Interviewer: The target is a putative Cro-like repressor from Acetobacter. Where does our 77-residue minibinder sit on it?

Target: MSGAAEKLVVDGYGVLPHIKGRIKQIYGTQRNFAKHLGCTESHLSDALNARTAYPKGFWEGLKIRRKTYYELEPMA

Starting binder: GTLYIDTTRDEETGKFYVTVRDDDAEIDFRASRKALLDWYDKVIDKEEKVSIESIRKALAEDKALKKKDGDGFEIID

The predicted pose of the binder on its target:
């Protein structure tokens, strides 16, 4: 049994609840997060609904690190 | 150098996100349990000298590692 925080890595669908939770936790509202990003609330809403790309600084503002992982297949 | 291996399991998919690193380099991959065990057995547990470069070479020779568009998202706090 460990009380230490563990690193958590999720995929693009698994990250969605973390996005919404962190907007509320860090900024309180989507409007406040949009202000932080320097974009409109409408632009942020479109990004959150997968209609457009995420604004610059989006992941950094949520304390989420995006990394590319190569797919490893079973070895011969 | 010392080789460090960090592994995190995605509970929803059962896949493992693995980072292997030393002082200056790293390899990041996602693997099924089978692929992870194969890699460990054939690359790590072979008892040859193991470095980031030797791992890259072994994976390239077996075509075990391929580029993918998928992202992993590390939740920092």
């Amino acid at each position: 049994m460990s009380g230490a925080a563990e690193k958590l890595v999720v995929d693009g669908y698994g990250v969605l609840p973390h996005i919404k939770g962190r907007i509320k936790q860090i900024y309180g509202t989507q409007r406040n997060f949009a202000k932080h990003l320097g974009c409109t609330e409408s632009h942020l809403s479109d990004a959150l609904n997968a209609r457009t790309a995420y604004p610059k600084g989006f992941w950094e503002g949520l304390k989420i690190r995006r990394k590319t992982y190569y797919e490893l297949e079973p070895m011969a | 150098g010392t080789l460090y291996i960090d592994t995190t399991r995605d509970e929803e998919t059962g896949k493992f996100y693995v980072t292997v690193r030393d002082d200056d380099a790293e390899i990041d991959f996602r693997a099924s349990r089978k692929a992870l065990l194969d890699w460990y057995d054939k690359v790590i547990d072979k008892e040859e000298k193991v470095s980031i470069e030797s791992i890259r070479k072994a994976l390239a020779e077996d075509k075990a590692l391929k580029k993918k568009d998928g992202d992993g998202f590390e939740i920092i706090d």

Designer: Along the target's C-terminal strand and tail, and against an early loop and nearby helices. All structures here are modelled, so every effect on binding is a prediction, not a measurement. Each design edits the best binder so far, called the template.

Interviewer: Consider isoleucine in place of Phe29, phenylalanine in place of Trp39 and leucine in place of Ile76. The originals touch target Tyr70 and Leu72, Leu72 and Met75, and Lys63 and Arg65, respectively. Worth it?

Designer: Probably, yes. A gain is predicted, and this becomes the template. Ile29 keeps target Leu72, Phe39 has no steady contact, and Leu76 adds a backbone hydrogen bond to target Arg22. That bond may help, but no edit can take sole credit.

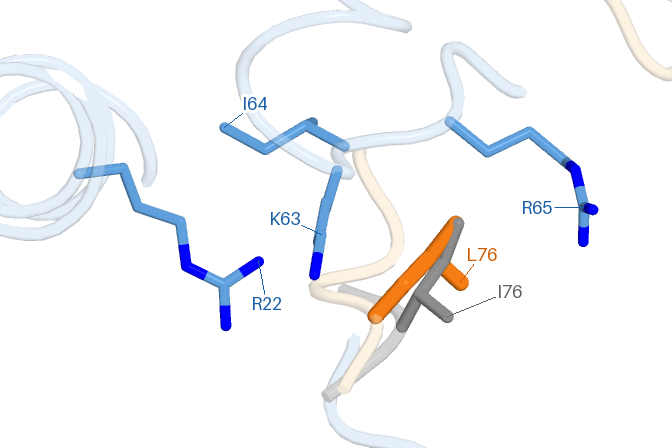
Leucine (orange) in place of Ile76 (gray), with target Arg22, Lys63 and Arg65 (blue). Here and below, any dashes link polar atoms that lie close in one sampled model; the text counts only contacts that most of the models share.

Interviewer: Binder Ala31, in the third strand, rests against target Leu72. Does glutamate in place of Ala31 gain or lose affinity?

Designer: It loses a great deal of predicted affinity, leaving no reliable pose. A long, charged side chain probably suits that hydrophobic contact poorly.

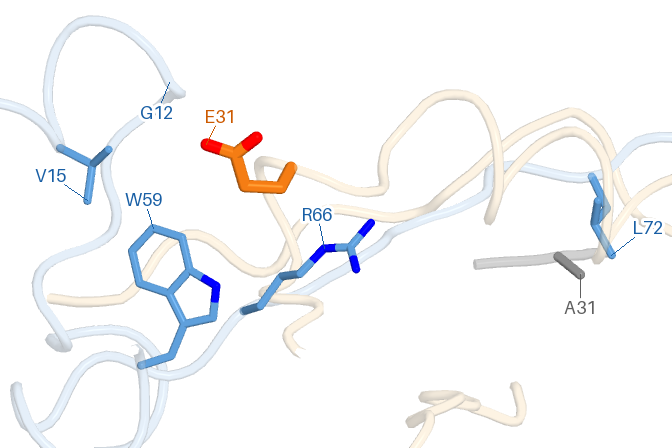
Glutamate in place of Ala31, overlaid with target Trp59, Arg66 and Leu72.

Interviewer: In the fourth strand, binder Phe73 nestles among target Val15, Trp59, Ile64 and Arg66. Does valine in place of Phe73 improve or spoil binding?

Designer: It is predicted to spoil it badly, and no convincing complex forms. Valine is probably too small to fill the ring's space.

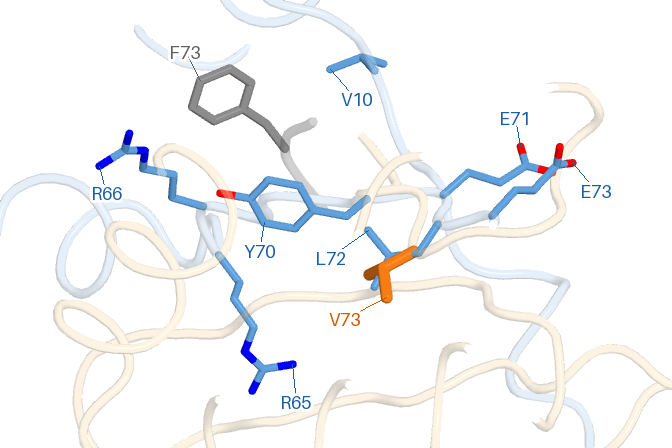
Valine in place of Phe73, overlaid with target Val10, Arg65 and Arg66.

Interviewer: Binder Gly14 has no steady contact, while Leu76 meets target Arg22, Lys63 and Arg65. Would aspartate in place of Gly14 and isoleucine in place of Leu76 hurt?

Designer: Yes, weaker binding is predicted. Contacts at both positions are unchanged, and the shifts elsewhere offer no clear explanation.

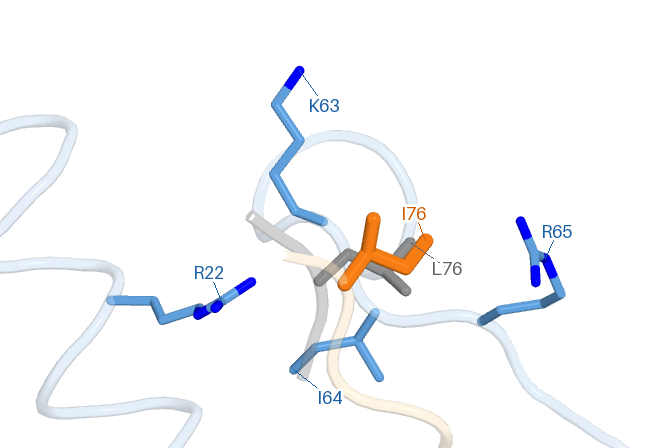
Isoleucine in place of Leu76, with target Arg22, Lys63 and Arg65.

Interviewer: Binder Arg56, in the second helix, lies near another positive charge, target Arg66. Is tyrosine in place of Arg56 worth it?

Designer: Probably not; predicted binding falls sharply, and the binder's placement becomes uncertain. Removing a repulsion ought to help, so the contacts don't explain this.

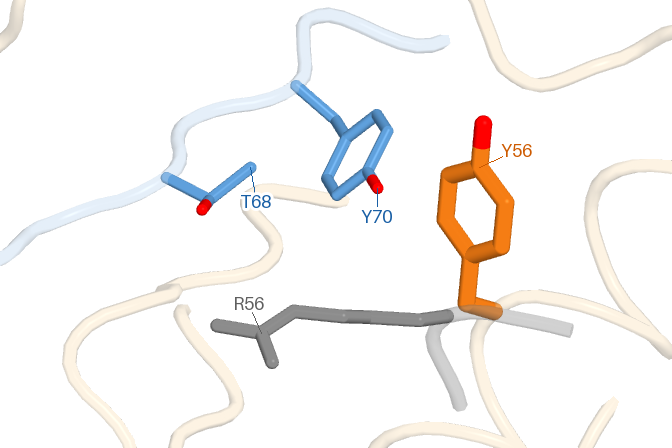
Tyrosine in place of Arg56, overlaid with target Thr68 and Tyr70.

Interviewer: Binder Ile75 pairs backbones with target Leu8 and touches target Val10, His18 and Ile64. Does leucine in place of Ile75 gain or lose affinity?

Designer: Neither; predicted affinity is about the same, so the template stays. Leucine pairs with target Lys7 instead and touches target Val9, His18 and Ile64. Similar hydrophobic bulk seems acceptable.

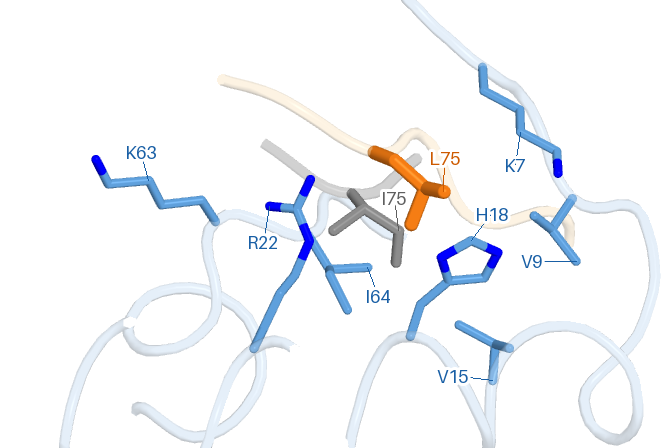
Leucine in place of Ile75, with target Lys7, Val9, His18 and Ile64.

Interviewer: Take lysine in place of Ile29, valine in place of Ala35 and methionine in place of Phe73. Ile29 touches target Leu72, Ala35 spans target Leu72 to Pro74, and Phe73 fills the pocket by target Trp59. Do these improve or spoil binding?

Designer: They are expected to spoil it severely, with no dependable pose. A charge beside leucine, crowding or the lost ring could each be responsible.

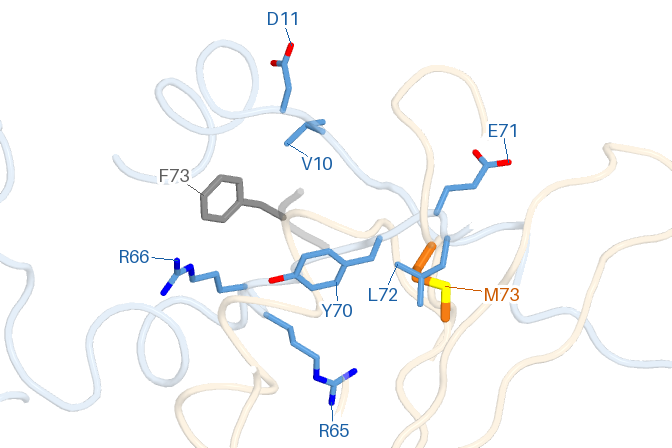
Methionine in place of Phe73, overlaid with target Val10, Asp11 and Arg66.

Interviewer: Binder Ile29 touches target Leu72, while binder Lys66 and Gly70 pair backbones with target Glu73 and Tyr69. Would tyrosine in place of Ile29, leucine in place of Lys66 and aspartate in place of Gly70 hurt?

Designer: Yes, a large loss is predicted, and the binder finds no clear position. Together they may disturb the fit along the target's strand and tail.

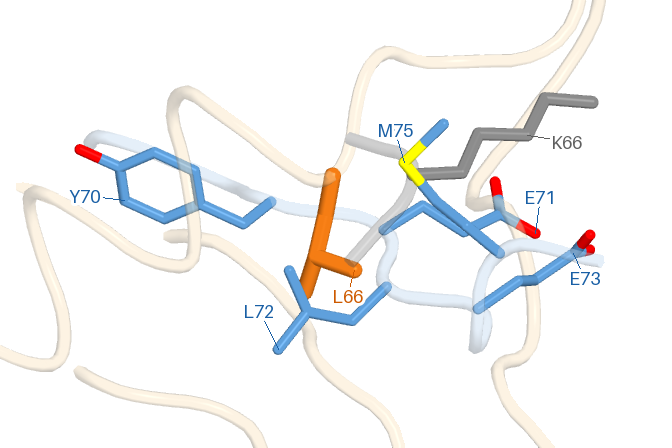
Leucine in place of Lys66, overlaid with target Glu71, Leu72 and Glu73.

Interviewer: In the binder's loops, Ser51 has no steady contact and Ala64 pairs backbones with target Met75. Are threonine in place of Ser51 and leucine in place of Ala64 worthwhile?

Designer: Probably not; binding is predicted to fall. Leu64 loses the backbone bond and only grazes target Leu72 and Met75. Its bulk may displace the tail, though Thr51 could contribute.

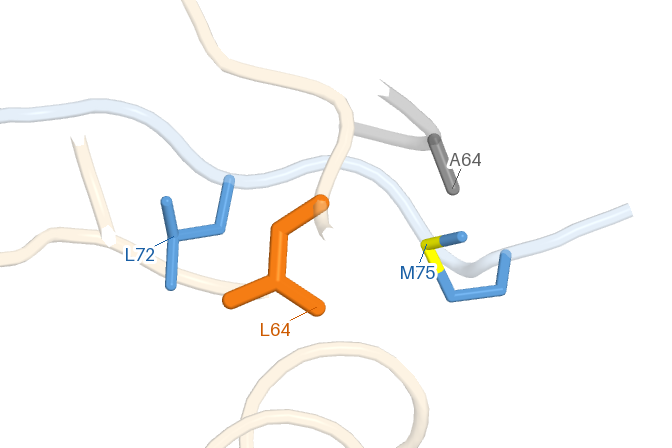
Leucine in place of Ala64, overlaid with target Leu72 and Met75.

Interviewer: Binder Ala25 brushes target Arg66, binder Leu65 skims the tail, and binder Glu74 forms salt bridges with target Arg65 and Lys67. With valine in place of Ala25, threonine in place of Leu65 and leucine in place of Glu74, does affinity rise or fall?

Designer: Predicted affinity falls steeply, without a trustworthy pose. Losing the salt bridges is a plausible cause, but that edit isn't isolated.

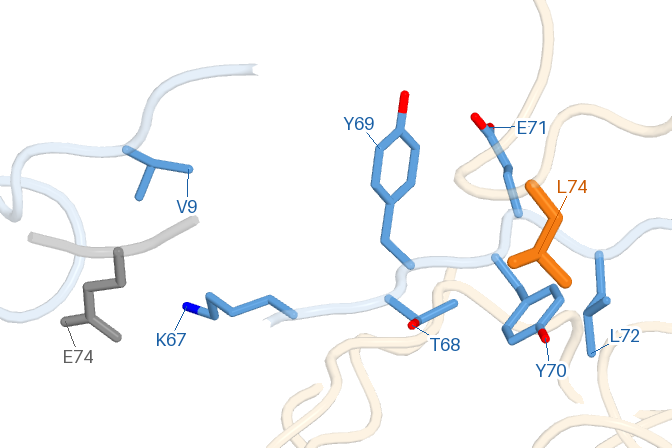
Leucine in place of Glu74, overlaid with target Val9, Lys67 and Tyr69.

Interviewer: In the third strand, binder Asp28 forms a salt bridge with target Lys67 and backbone bonds with target Thr68 and Tyr70. Does asparagine in place of Asp28 improve or spoil binding?

Designer: It is predicted to improve it, and the edit joins the template. Of those contacts, Asn28 keeps only the Tyr70 bond, but it now lies against target Tyr69. A neutral amide may suit that aromatic neighbor better than a charge does.

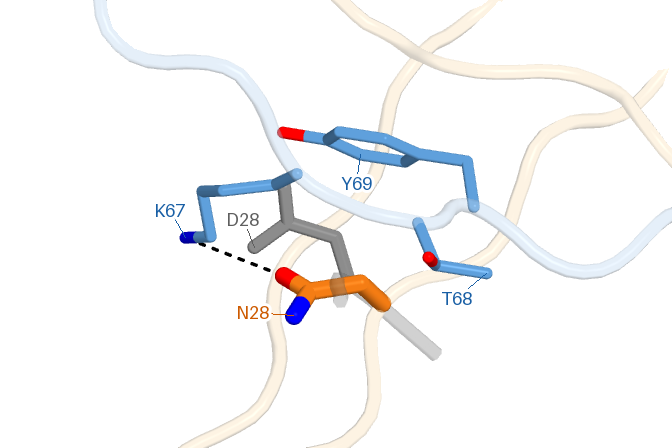
Asparagine in place of Asp28, with target Lys67, Thr68 and Tyr69.

Interviewer: From the binder's helices, Asp38 hydrogen-bonds to target Met75, which Ala58 grazes and Leu59 leans on. Would alanine in place of Asp38, leucine in place of Ala58 and isoleucine in place of Leu59 hurt?

Designer: Yes, predicted binding is far weaker, with no settled pose. Removing a hydrogen bond while reshaping the nearby packing may loosen the target's tail.

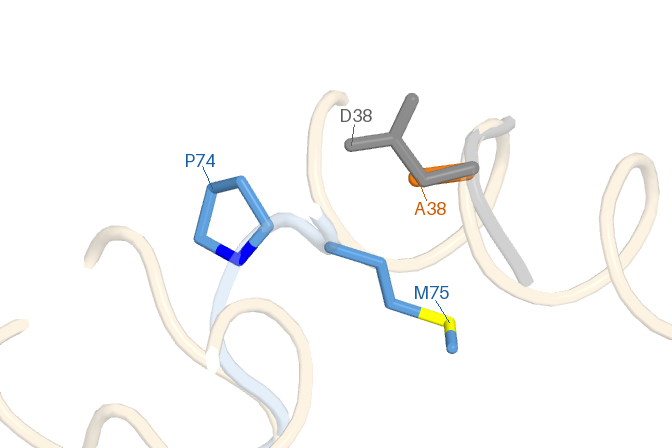
Alanine in place of Asp38, overlaid with target Pro74 and Met75.

Interviewer: Binder Ala35 touches target Leu72, Glu73 and Pro74, and binder Glu74 now forms salt bridges with target Lys7, Arg65 and Lys67. Are leucine in place of Ala35 and aspartate in place of Glu74 worth it?

Designer: Probably not; a drop is predicted. Leu35 touches only target Glu73. Asp74 keeps the salt bridges but loses a hydrogen bond to target Tyr69. Either the bulkier helix residue or the shorter acid could be at fault.

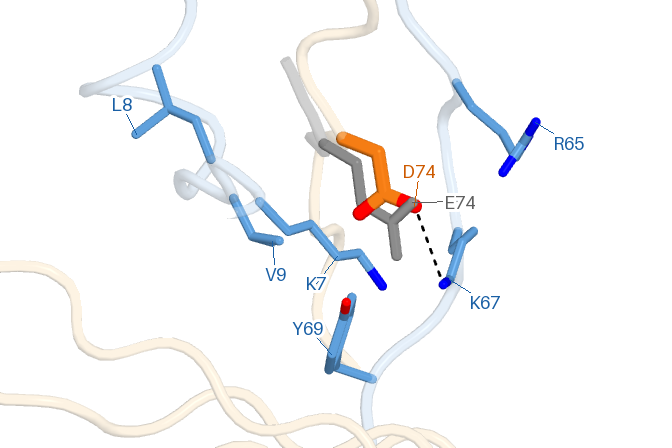
Aspartate in place of Glu74, with target Lys7, Arg65, Lys67 and Tyr69.

Interviewer: Binder Phe73 sits among target Val10, Val15, Trp59 and Ile64. Does leucine in place of Phe73 gain or lose affinity?

Designer: It loses heavily in the prediction, and the pose is unreliable. As with valine, being hydrophobic seems insufficient; the pocket probably needs a broad, flat ring.

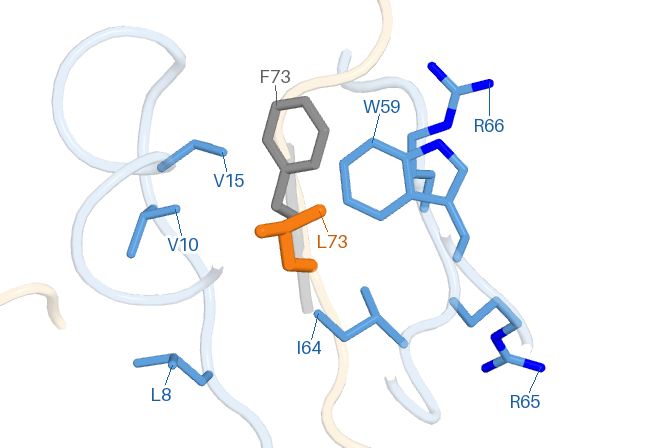
Leucine in place of Phe73, with target Val10, Val15, Trp59 and Ile64.

Interviewer: Consider glycine in place of Ala31, aspartate in place of Lys68 and threonine in place of Ile75. The originals touch target Leu72, Glu71 and the patch around Ile64, respectively. Do these improve or spoil binding?

Designer: They are predicted to spoil it greatly, leaving no credible complex. Glycine may loosen the strand, aspartate may repel target Glu71, and threonine may be too polar. Their effects can't be separated.

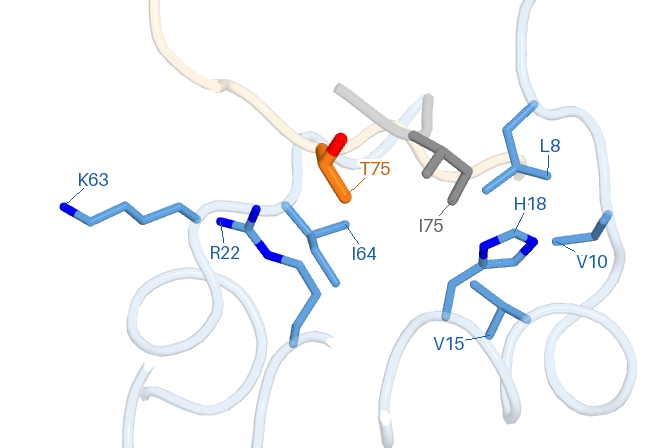
Threonine in place of Ile75, with target Leu8, His18 and Ile64.

Interviewer: Binder Asp38 bonds to the backbone of target Met75, and binder Gly70 to that of target Tyr69. Would glutamate in place of Asp38 and threonine in place of Gly70 hurt?

Designer: No, they are predicted to help, and both are kept. Those bonds persist, while Glu38 reaches target Pro74 and Thr70 rests against target Tyr69. Glutamate's length and threonine's preference for strands may both contribute.

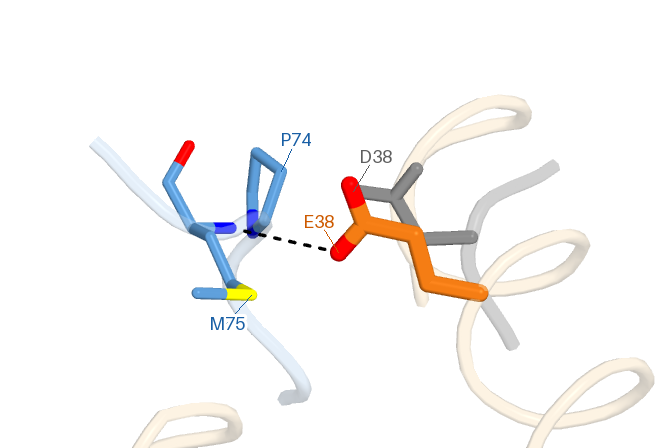
Glutamate in place of Asp38, with target Pro74 and Met75.

Interviewer: Which design is best overall?

Designer: That one, carrying Asn28, Ile29, Glu38, Phe39, Thr70 and Leu76. It is predicted to bind far better than the start.

Final binder: GTLYIDTTRDEETGKFYVTVRDDDAEINIRASRKALLEFYDKVIDKEEKVSIESIRKALAEDKALKKKDTDGFEILD

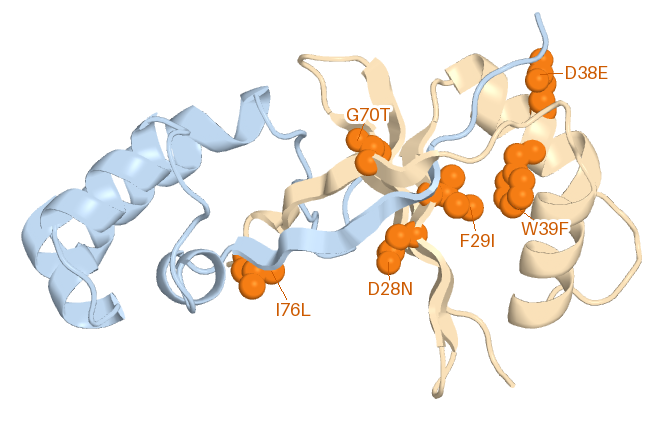
The final complex, with the target pale blue, the binder pale orange and side chains that differ from the start as orange spheres.

Interviewer: So what does this target want from a binder?

Designer: The predictions favor strands that pair backbones with its C-terminal stretch and early loop. On the binder, they favor phenylalanine at 73 for the pocket by target Trp59, isoleucine or leucine at 75, and neutral asparagine at 28 beside target Tyr69. Less certainly, since those edits come in groups, they favor glutamate at 74 facing the target's positive charges, alanine at 35 and glutamate at 38 against its tail, threonine at 70, and hydrophobic residues at 29, 39 and 76. They argue against trading the ring at 73 for a smaller aliphatic side chain, putting glutamate at 31 beside target Leu72, or assuming that binder Arg56 is dispensable because it sits near a like charge.